# Interface replacements in an antibody Fv against a small secreted protein from Diaporthe

The target was a small secreted protein from the fungus Diaporthe, or possibly one domain of it.

Target sequence: MKPTSTVLTAALGAASVAQAVTNTTFGFGHGVANYTDGHADNALWVNGEDACDYIYLGVFLETMCDFRGGWFEAPDGSWYQFTGCGTGIGNFCLHNEDHTLISCPTWSRYPHVGDGCSNEHGDYFVDRYFIF

Starting Fv: VH: EVQLVESGGGLVQPGGSLRLSCAASEFSVDDYPISWVRQAPGKGLEWVSVIEPGGNTRYADSVKGRFTISRDSSKNTLYLQMNSLRAEDTAVYYCARAKKLGSLAYWGQGTLVTVSS VL: DIQMTQPPSPLFASVGDRVTITCRASQSVSKLLAWYQQKPGKAPKLLIYKASSLDSGVPSRFSGSGSETEFTLTISSLQPDDFATYYCQQLYSFPYTFGQGTKVEIK

Folding the sequences together gives this model.
Amino acid sequence: MKPTSTVLTAALGAASVAQAVTNTTFGFGHGVANYTDGHADNALWVNGEDACDYIYLGVFLETMCDFRGGWFEAPDGSWYQFTGCGTGIGNFCLHNEDHTLISCPTWSRYPHVGDGCSNEHGDYFVDRYFIF
Amino acid sequence: EVQLVESGGGLVQPGGSLRLSCAASEFSVDDYPISWVRQAPGKGLEWVSVIEPGGNTRYADSVKGRFTISRDSSKNTLYLQMNSLRAEDTAVYYCARAKKLGSLAYWGQGTLVTVSS
Amino acid sequence: DIQMTQPPSPLFASVGDRVTITCRASQSVSKLLAWYQQKPGKAPKLLIYKASSLDSGVPSRFSGSGSETEFTLTISSLQPDDFATYYCQQLYSFPYTFGQGTKVEIK
Repeated sequence: MKPTSTVLTAALGAASVAQAVTNTTFGFGHGVANYTDGHADNALWVNGEDACDYIYLGVFLETMCDFRGGWFEAPDGSWYQFTGCGTGIGNFCLHNEDHTLISCPTWSRYPHVGDGCSNEHGDYFVDRYFIF
Repeated sequence: EVQLVESGGGLVQPGGSLRLSCAASEFSVDDYPISWVRQAPGKGLEWVSVIEPGGNTRYADSVKGRFTISRDSSKNTLYLQMNSLRAEDTAVYYCARAKKLGSLAYWGQGTLVTVSS
Repeated sequence: DIQMTQPPSPLFASVGDRVTITCRASQSVSKLLAWYQQKPGKAPKLLIYKASSLDSGVPSRFSGSGSETEFTLTISSLQPDDFATYYCQQLYSFPYTFGQGTKVEIK
């Protein structure tokens, strides 16, 4: 868990060059690396890119909307915001920086969508729960 | 033109309650984050509360447990229920709507709340 | 809570001056910082969002810069209409705190 914030910072910096002007969709799930406290990192990545390069969004889904106000910067420099954390499937939604609704998806589980991932802190994998 | 009009301010004794209203026009109160921001006389701006699309609410620590933000979609109106009022809650209360990245581009004229014995 | 610190008020300036107002965050707020102008008896007006982006209709003499913990609002050539109080606000983490304000007064 703790190394993930370093990875996210580096990825966000590099990813600002990605230039995704397309209809971007996102995978959301958990990165599982230092499973020291029984929790996995909330992970977000651009669909079609390597899920190993996920953006860290805190530890607990129910409080992720408190983590940075639910905001994140996508690799292309665009900003998005989660709403409805912990309020149930269909109420967990993503908005763009103009507050326009992107989607409120249902459960879409795919284990090990990121497999064989590694960074300077160790090995990890990524499970998906939602597609946005 | 996007408009926000606050009402319901007035004089109230400590420990009392007051409900502020913010009538919105030219947008739905369900579609944007809308905040209450207050300003004590001669002082700076203080963020109080926000209600987000989807219904999530957040509060400054100074008002948590005493104030409740809500909205009524049929009246296109935002509310701030203020309970257990204290002298330090005396302020002009603004409602404000986000435009980009939570930045507050549209403001009402404010309504004055005075909490005094 | 993230504390937002602005220089002490007032800041004295003359028409035509280049005015800079600093805002410092107690921890990183990335680029999620807004600047507001407020005149007495009026509601605040948004000037800058995302640290450096001008809101529509804001004169080009206003600019913003910075990221993380240090931010600056610049007025390139102060006009009579610019004597006001200026607030920064972070929008990164609850609570969405404002700076205490910096009043720009005539010298």

The site spanned strand residues W71, W79, Q81, T83 and H95, helical D66, and loops bearing R68, G69, C85, E97, D98 and H99. Antibody residues are marked HC (heavy chain) or LC (light chain) and numbered sequentially along each chain; unmarked residues belong to the target. All structures and binding effects described here were computed, and none was measured.

## CDR-H3 and the surrounding loops

In trial 1, under HC L101I + LC Y96D, predicted affinity for the target went down. HC L101, in CDR-H3, had packed against W71, W79 and E97 and formed a main-chain hydrogen bond with E97, while LC Y96, in CDR-L3, had grazed G69, W71 and Q81. The variant could not be placed reliably. Branching close to the backbone may have fitted poorly against the tryptophans, or the new carboxylate may have been costly near W71. The starting Fv remained the working design.

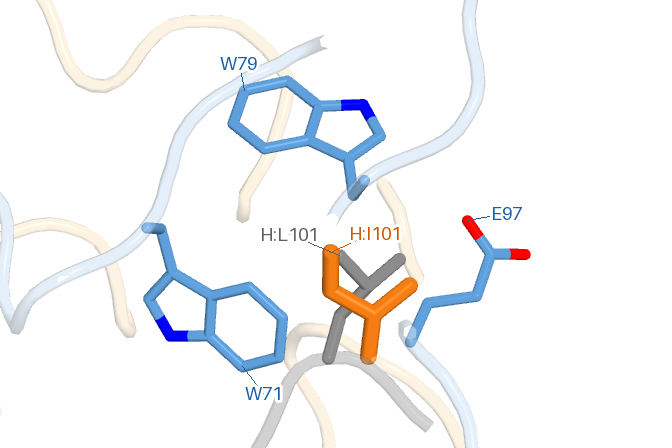
HC L101I is overlaid on the earlier pose beside W71, W79 and E97, with the old side chain gray, the new one orange and target residues blue. Each close-up shows one of several predicted models, with close polar atoms joined by dashes; the description keeps to bonds found in a majority of the models.

All told, the HC L101I + LC S30K variant of trial 2 was predicted to bind more weakly. LC S30, in CDR-L1, had only brushed W79, and again no dependable complex emerged. The recurrence of isoleucine cast suspicion on it, although it was never tested alone.

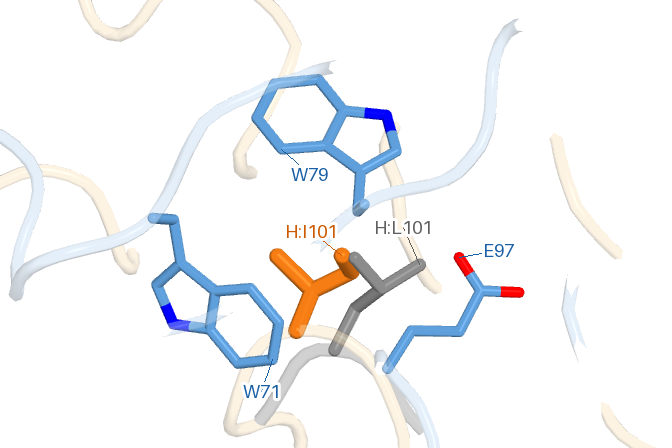
HC L101I is shown with W71, W79 and E97.

For HC P53T + LC Y92W, in trial 3, the binding outlook was likely positive. In CDR-H2, threonine preserved the proline's contact with H95. In CDR-L3, tryptophan gave up the tyrosine's hydrogen bonds to R68 and the G69 backbone, but stayed against R68 and also reached W79. Elsewhere, HC K100 gained packing with D98 and HC Y32 loosened from H99. The broader aromatic surface may have outweighed the lost bonds, though the threonine could also have contributed. Both replacements entered the working design.

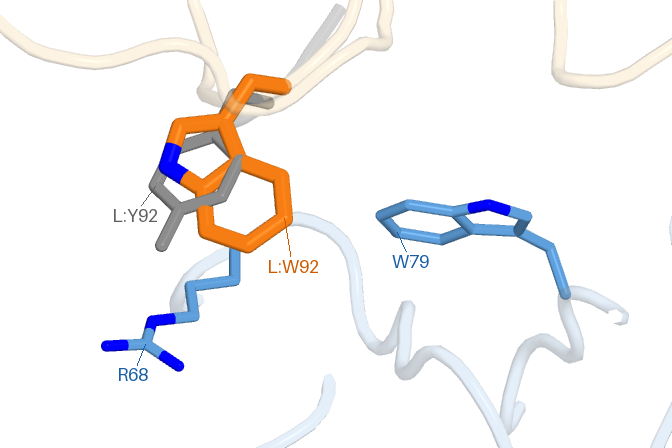
LC Y92W is shown with R68 and W79.

With HC D31Y + HC K100M engineered in for trial 4, the target was expected to find the Fv an essentially unchanged partner. Methionine exchanged the lysine's salt bridge to D98 for packing along E97 and D98, and LC S93 gained a hydrogen bond to the F67 backbone. HC position 31, in CDR-H1, skimmed H99 with either side chain. The new contacts may have offset the lost charge pair. Neither replacement was kept.

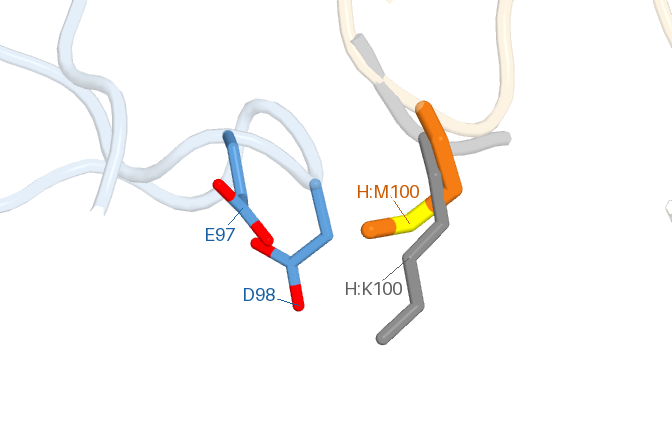
HC K100M is shown with E97 and D98.

## The faces opposite W71, W79 and H99

On the prediction for trial 5, HC L101V + LC S30L would make binding much weaker. The variant had no trustworthy bound orientation. Since LC S30 had been marginal, valine was the likelier cause: shorter than leucine and β-branched like isoleucine, it may have failed to span W71 and W79.

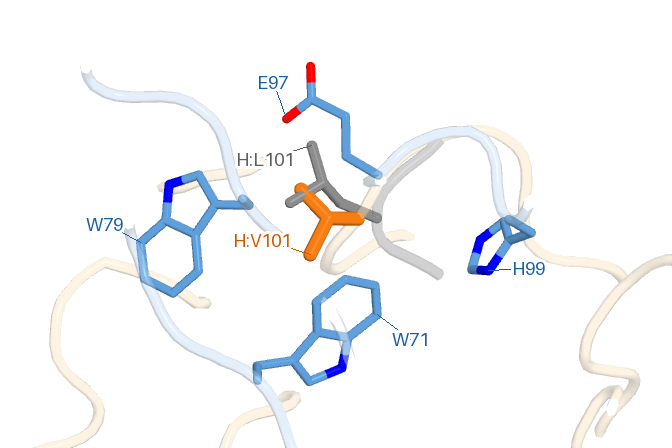
HC L101V is shown with W71, W79, E97 and H99.

Under HC P33V + LC L32Y, in trial 6, computed affinity fell sharply. HC P33, in CDR-H1, had rested on H99, and LC L32, in CDR-L1, on both tryptophans. New contacts could not be assigned with confidence. Removing the proline ring may have relaxed its loop, while tyrosine may have crowded a space suited to leucine.

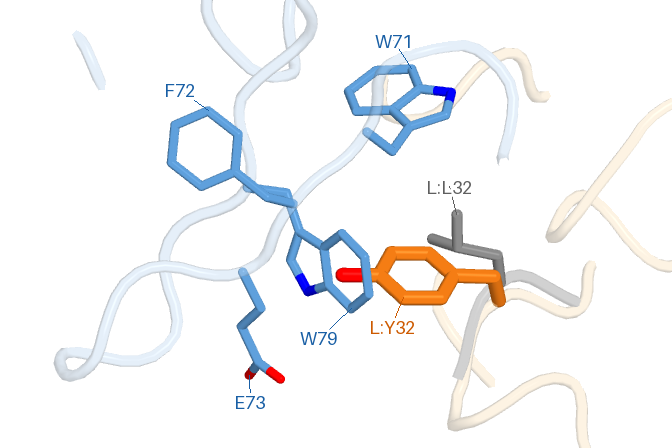
LC L32Y is overlaid on the earlier pose beside W71, F72, E73 and W79.

Overall, the HC E52T + HC L101Y variant of trial 7 was modelled as binding far more weakly. HC E52, in CDR-H2, had made only glancing contact with Q81, whereas HC L101 had been closely engaged. No reliable pose was found, but a rigid phenol ring plausibly exceeded the room beside W71 and W79.

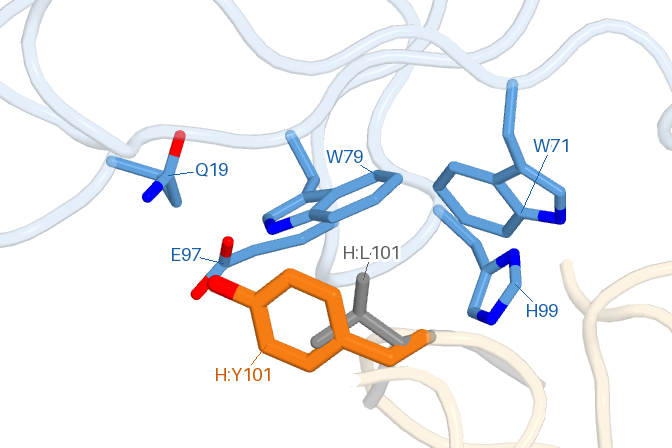
HC L101Y is overlaid on the earlier pose beside Q19, W71, W79, E97 and H99.

The binding outlook for HC D31Y + LC F94N, in trial 8, was likely neutral. HC Y31 again lay at the fringe of H99. In CDR-L3, asparagine lost the phenylalanine's faint contacts with C65, D66 and G69, suggesting that neither position contributed much in this design. The pair was not adopted.

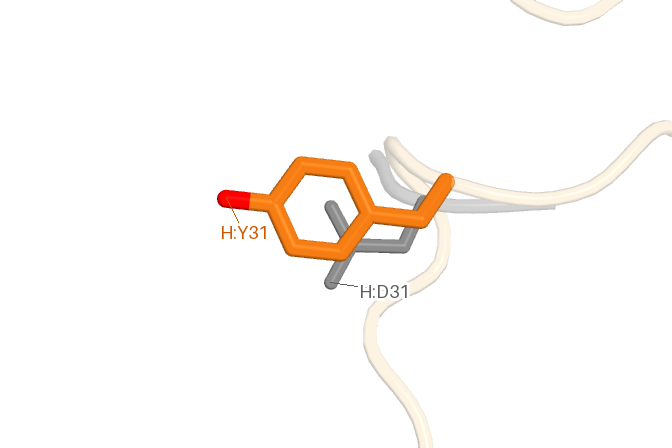
HC D31Y is shown, with no target residue near enough to be drawn.

With HC Y32N + HC P33E built in for trial 9, the Fv was predicted to be a much looser partner. HC Y32 had lightly touched D98 and H99, next to the proline's packing on H99. The variant could not be positioned convincingly. Two polar side chains probably made a poorer seat for the histidine ring, and glutamate also brought negative charge toward an acidic target loop.

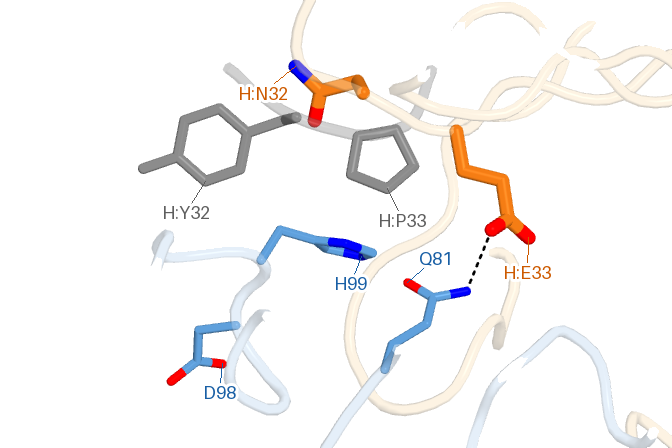
HC Y32N + HC P33E is shown with Q81, D98 and H99.

According to the prediction for trial 10, HC L101M + HC G102S would make binding stronger. Methionine retained all of the leucine's contacts and added a hydrogen bond from its backbone to H99. HC G102 had bonded to H99 through its backbone, whereas serine bonded to W71.

The surroundings also shifted. HC Y32 returned to H99, the HC K99 backbone bonded to the same histidine, and HC E52 formed a hydrogen bond with Q81. Packing was lost between HC A98 and H99, LC L32 and W71, and LC W92 and W79. A flexible, unbranched methionine may have let CDR-H3 settle more favorably, but its effect could not be separated from the serine's. Both replacements joined the working design.

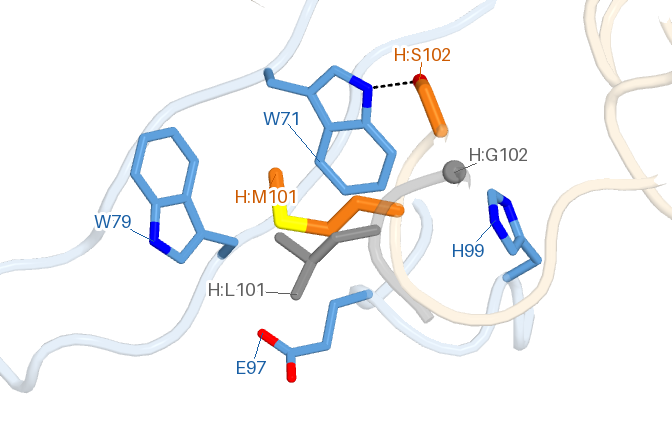
HC L101M + HC G102S is shown with W71, W79, E97 and H99.

## The acidic residues and the surface around H95 and H99

Under HC R58H + LC K50T, in trial 11, predicted affinity dropped steeply. HC R58, in CDR-H2, had formed a salt bridge with D66, and LC K50, in CDR-L2, another with E97. The shorter, mostly neutral histidine merely lay against D66, and threonine made no persistent contact. Losing both charge pairs probably explained the decline, with the share of each unresolved.

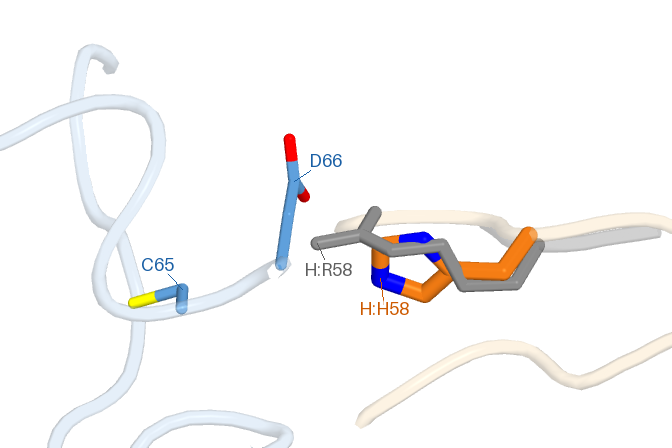
HC R58H is shown with C65 and D66.

Taken together, HC Y32L + LC S30M gave a trial 12 variant expected to bind far more weakly. Leucine still packed against H99, and LC position 30 had no stable contact before or after. The HC K99 backbone lost its hydrogen bond to H99, hinting that the tyrosine supported the local geometry, but the contacts did not fully explain so large an effect.

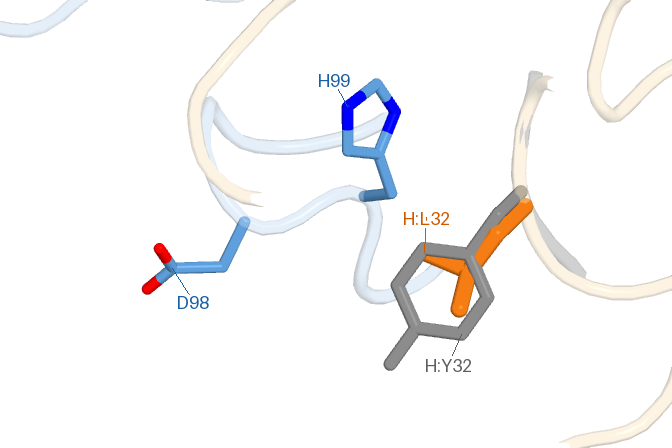
HC Y32L is shown with D98 and H99.

For HC P33N + HC G54N, in trial 13, the computed binding outlook was strongly negative. The proline had sat against H99, and the CDR-H2 glycine just within reach of T83. No credible complex was obtained. Because proline restricts the backbone and glycine permits unusual turns, either replacement could have altered loop shape.

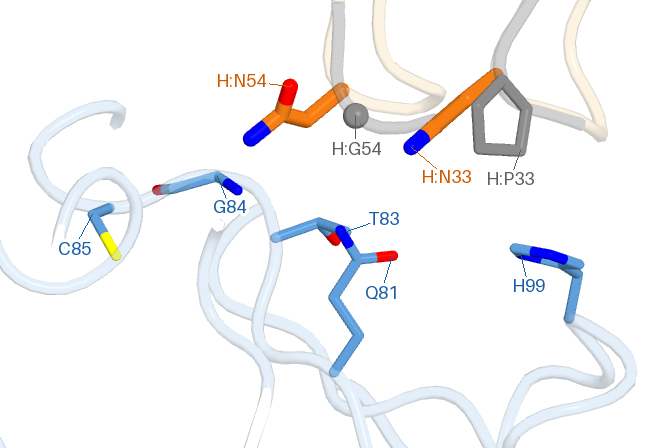
HC P33N + HC G54N is overlaid on the earlier pose beside Q81, T83, G84, C85 and H99.

With HC T53I + LC F94Y introduced in trial 14, the target was expected to find the Fv a tighter partner. Threonine had packed only against H95, whereas isoleucine covered T83, H95 and H99, and nearby HC N56 gained a hydrogen bond to the C85 backbone. LC Y94 lay against G69, as the phenylalanine by then did. The contacts pointed to the larger nonpolar side chain in CDR-H2, although the trial did not isolate it. Both replacements were carried into the working design.

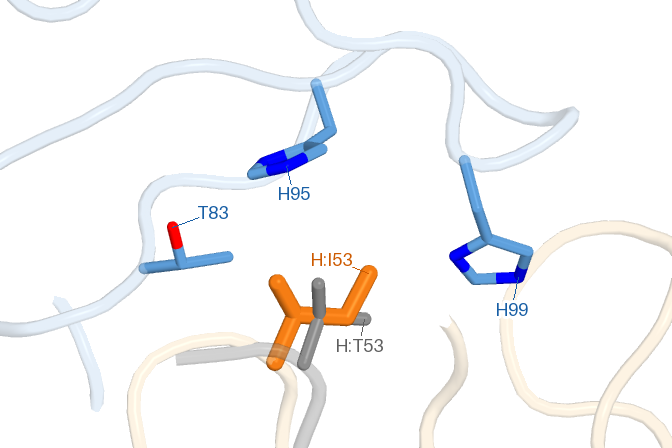
HC T53I is shown with T83, H95 and H99.

On the prediction for trial 15, HC K99T + HC M101S would make binding much weaker. Both CDR-H3 residues had made backbone hydrogen bonds to H99, and methionine had also engaged W71, W79 and E97. The variant's placement was uncertain. Serine was presumably too small and polar to cover the tryptophans, and threonine may have disturbed the loop backbone.

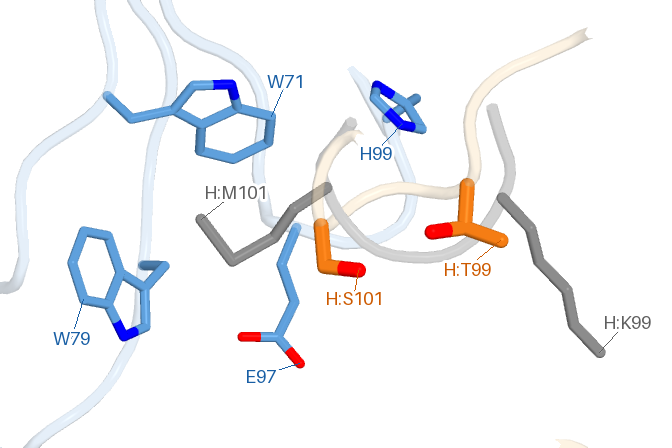
HC K99T + HC M101S is overlaid on the earlier pose beside W71, W79, E97 and H99.

## The interface as a whole

The best design came from trial 14 and carried HC P53I + HC L101M + HC G102S + LC Y92W + LC F94Y. It was predicted to bind far better than the starting Fv, with moderate confidence in the modelled interface.

Final Fv: VH: EVQLVESGGGLVQPGGSLRLSCAASEFSVDDYPISWVRQAPGKGLEWVSVIEIGGNTRYADSVKGRFTISRDSSKNTLYLQMNSLRAEDTAVYYCARAKKMSSLAYWGQGTLVTVSS VL: DIQMTQPPSPLFASVGDRVTITCRASQSVSKLLAWYQQKPGKAPKLLIYKASSLDSGVPSRFSGSGSETEFTLTISSLQPDDFATYYCQQLWSYPYTFGQGTKVEIK

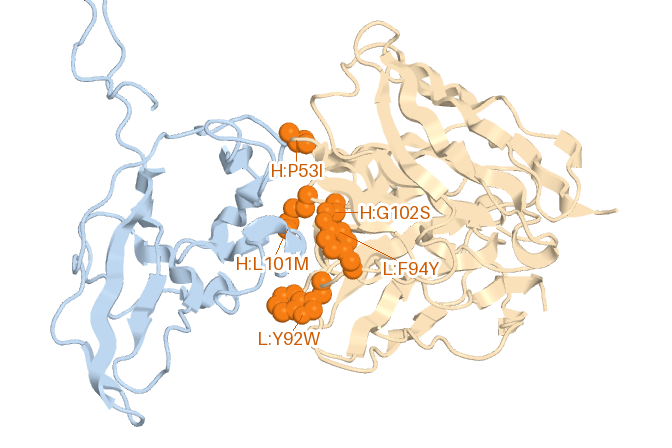
The final complex is shown with the target pale blue, the Fv pale orange and side chains that differ from the start as orange spheres.

The predictions favored methionine or leucine at HC position 101, long aliphatic side chains without β-branching that lay against W71, W79 and E97. Methionine paired with the hydrogen-bonding HC S102 did best. Around H95 and H99, they favored aromatic HC Y32, rigid HC P33 and nonpolar HC I53. Cationic HC R58 and LC K50 matched D66 and E97, while LC L32, LC W92 and LC Y94 supplied packing against W79, R68 and G69, respectively. HC positions 31 and 100 and LC position 94 tolerated the changes tried.

Since replacements came in pairs, each individual preference remained an inference. Within that limit, the predictions argued against β-branched, small polar or aromatic residues at HC position 101, against replacing HC Y32 or HC P33, against a bulky ring at LC position 32, and against removing the salt bridges to D66 and E97 together.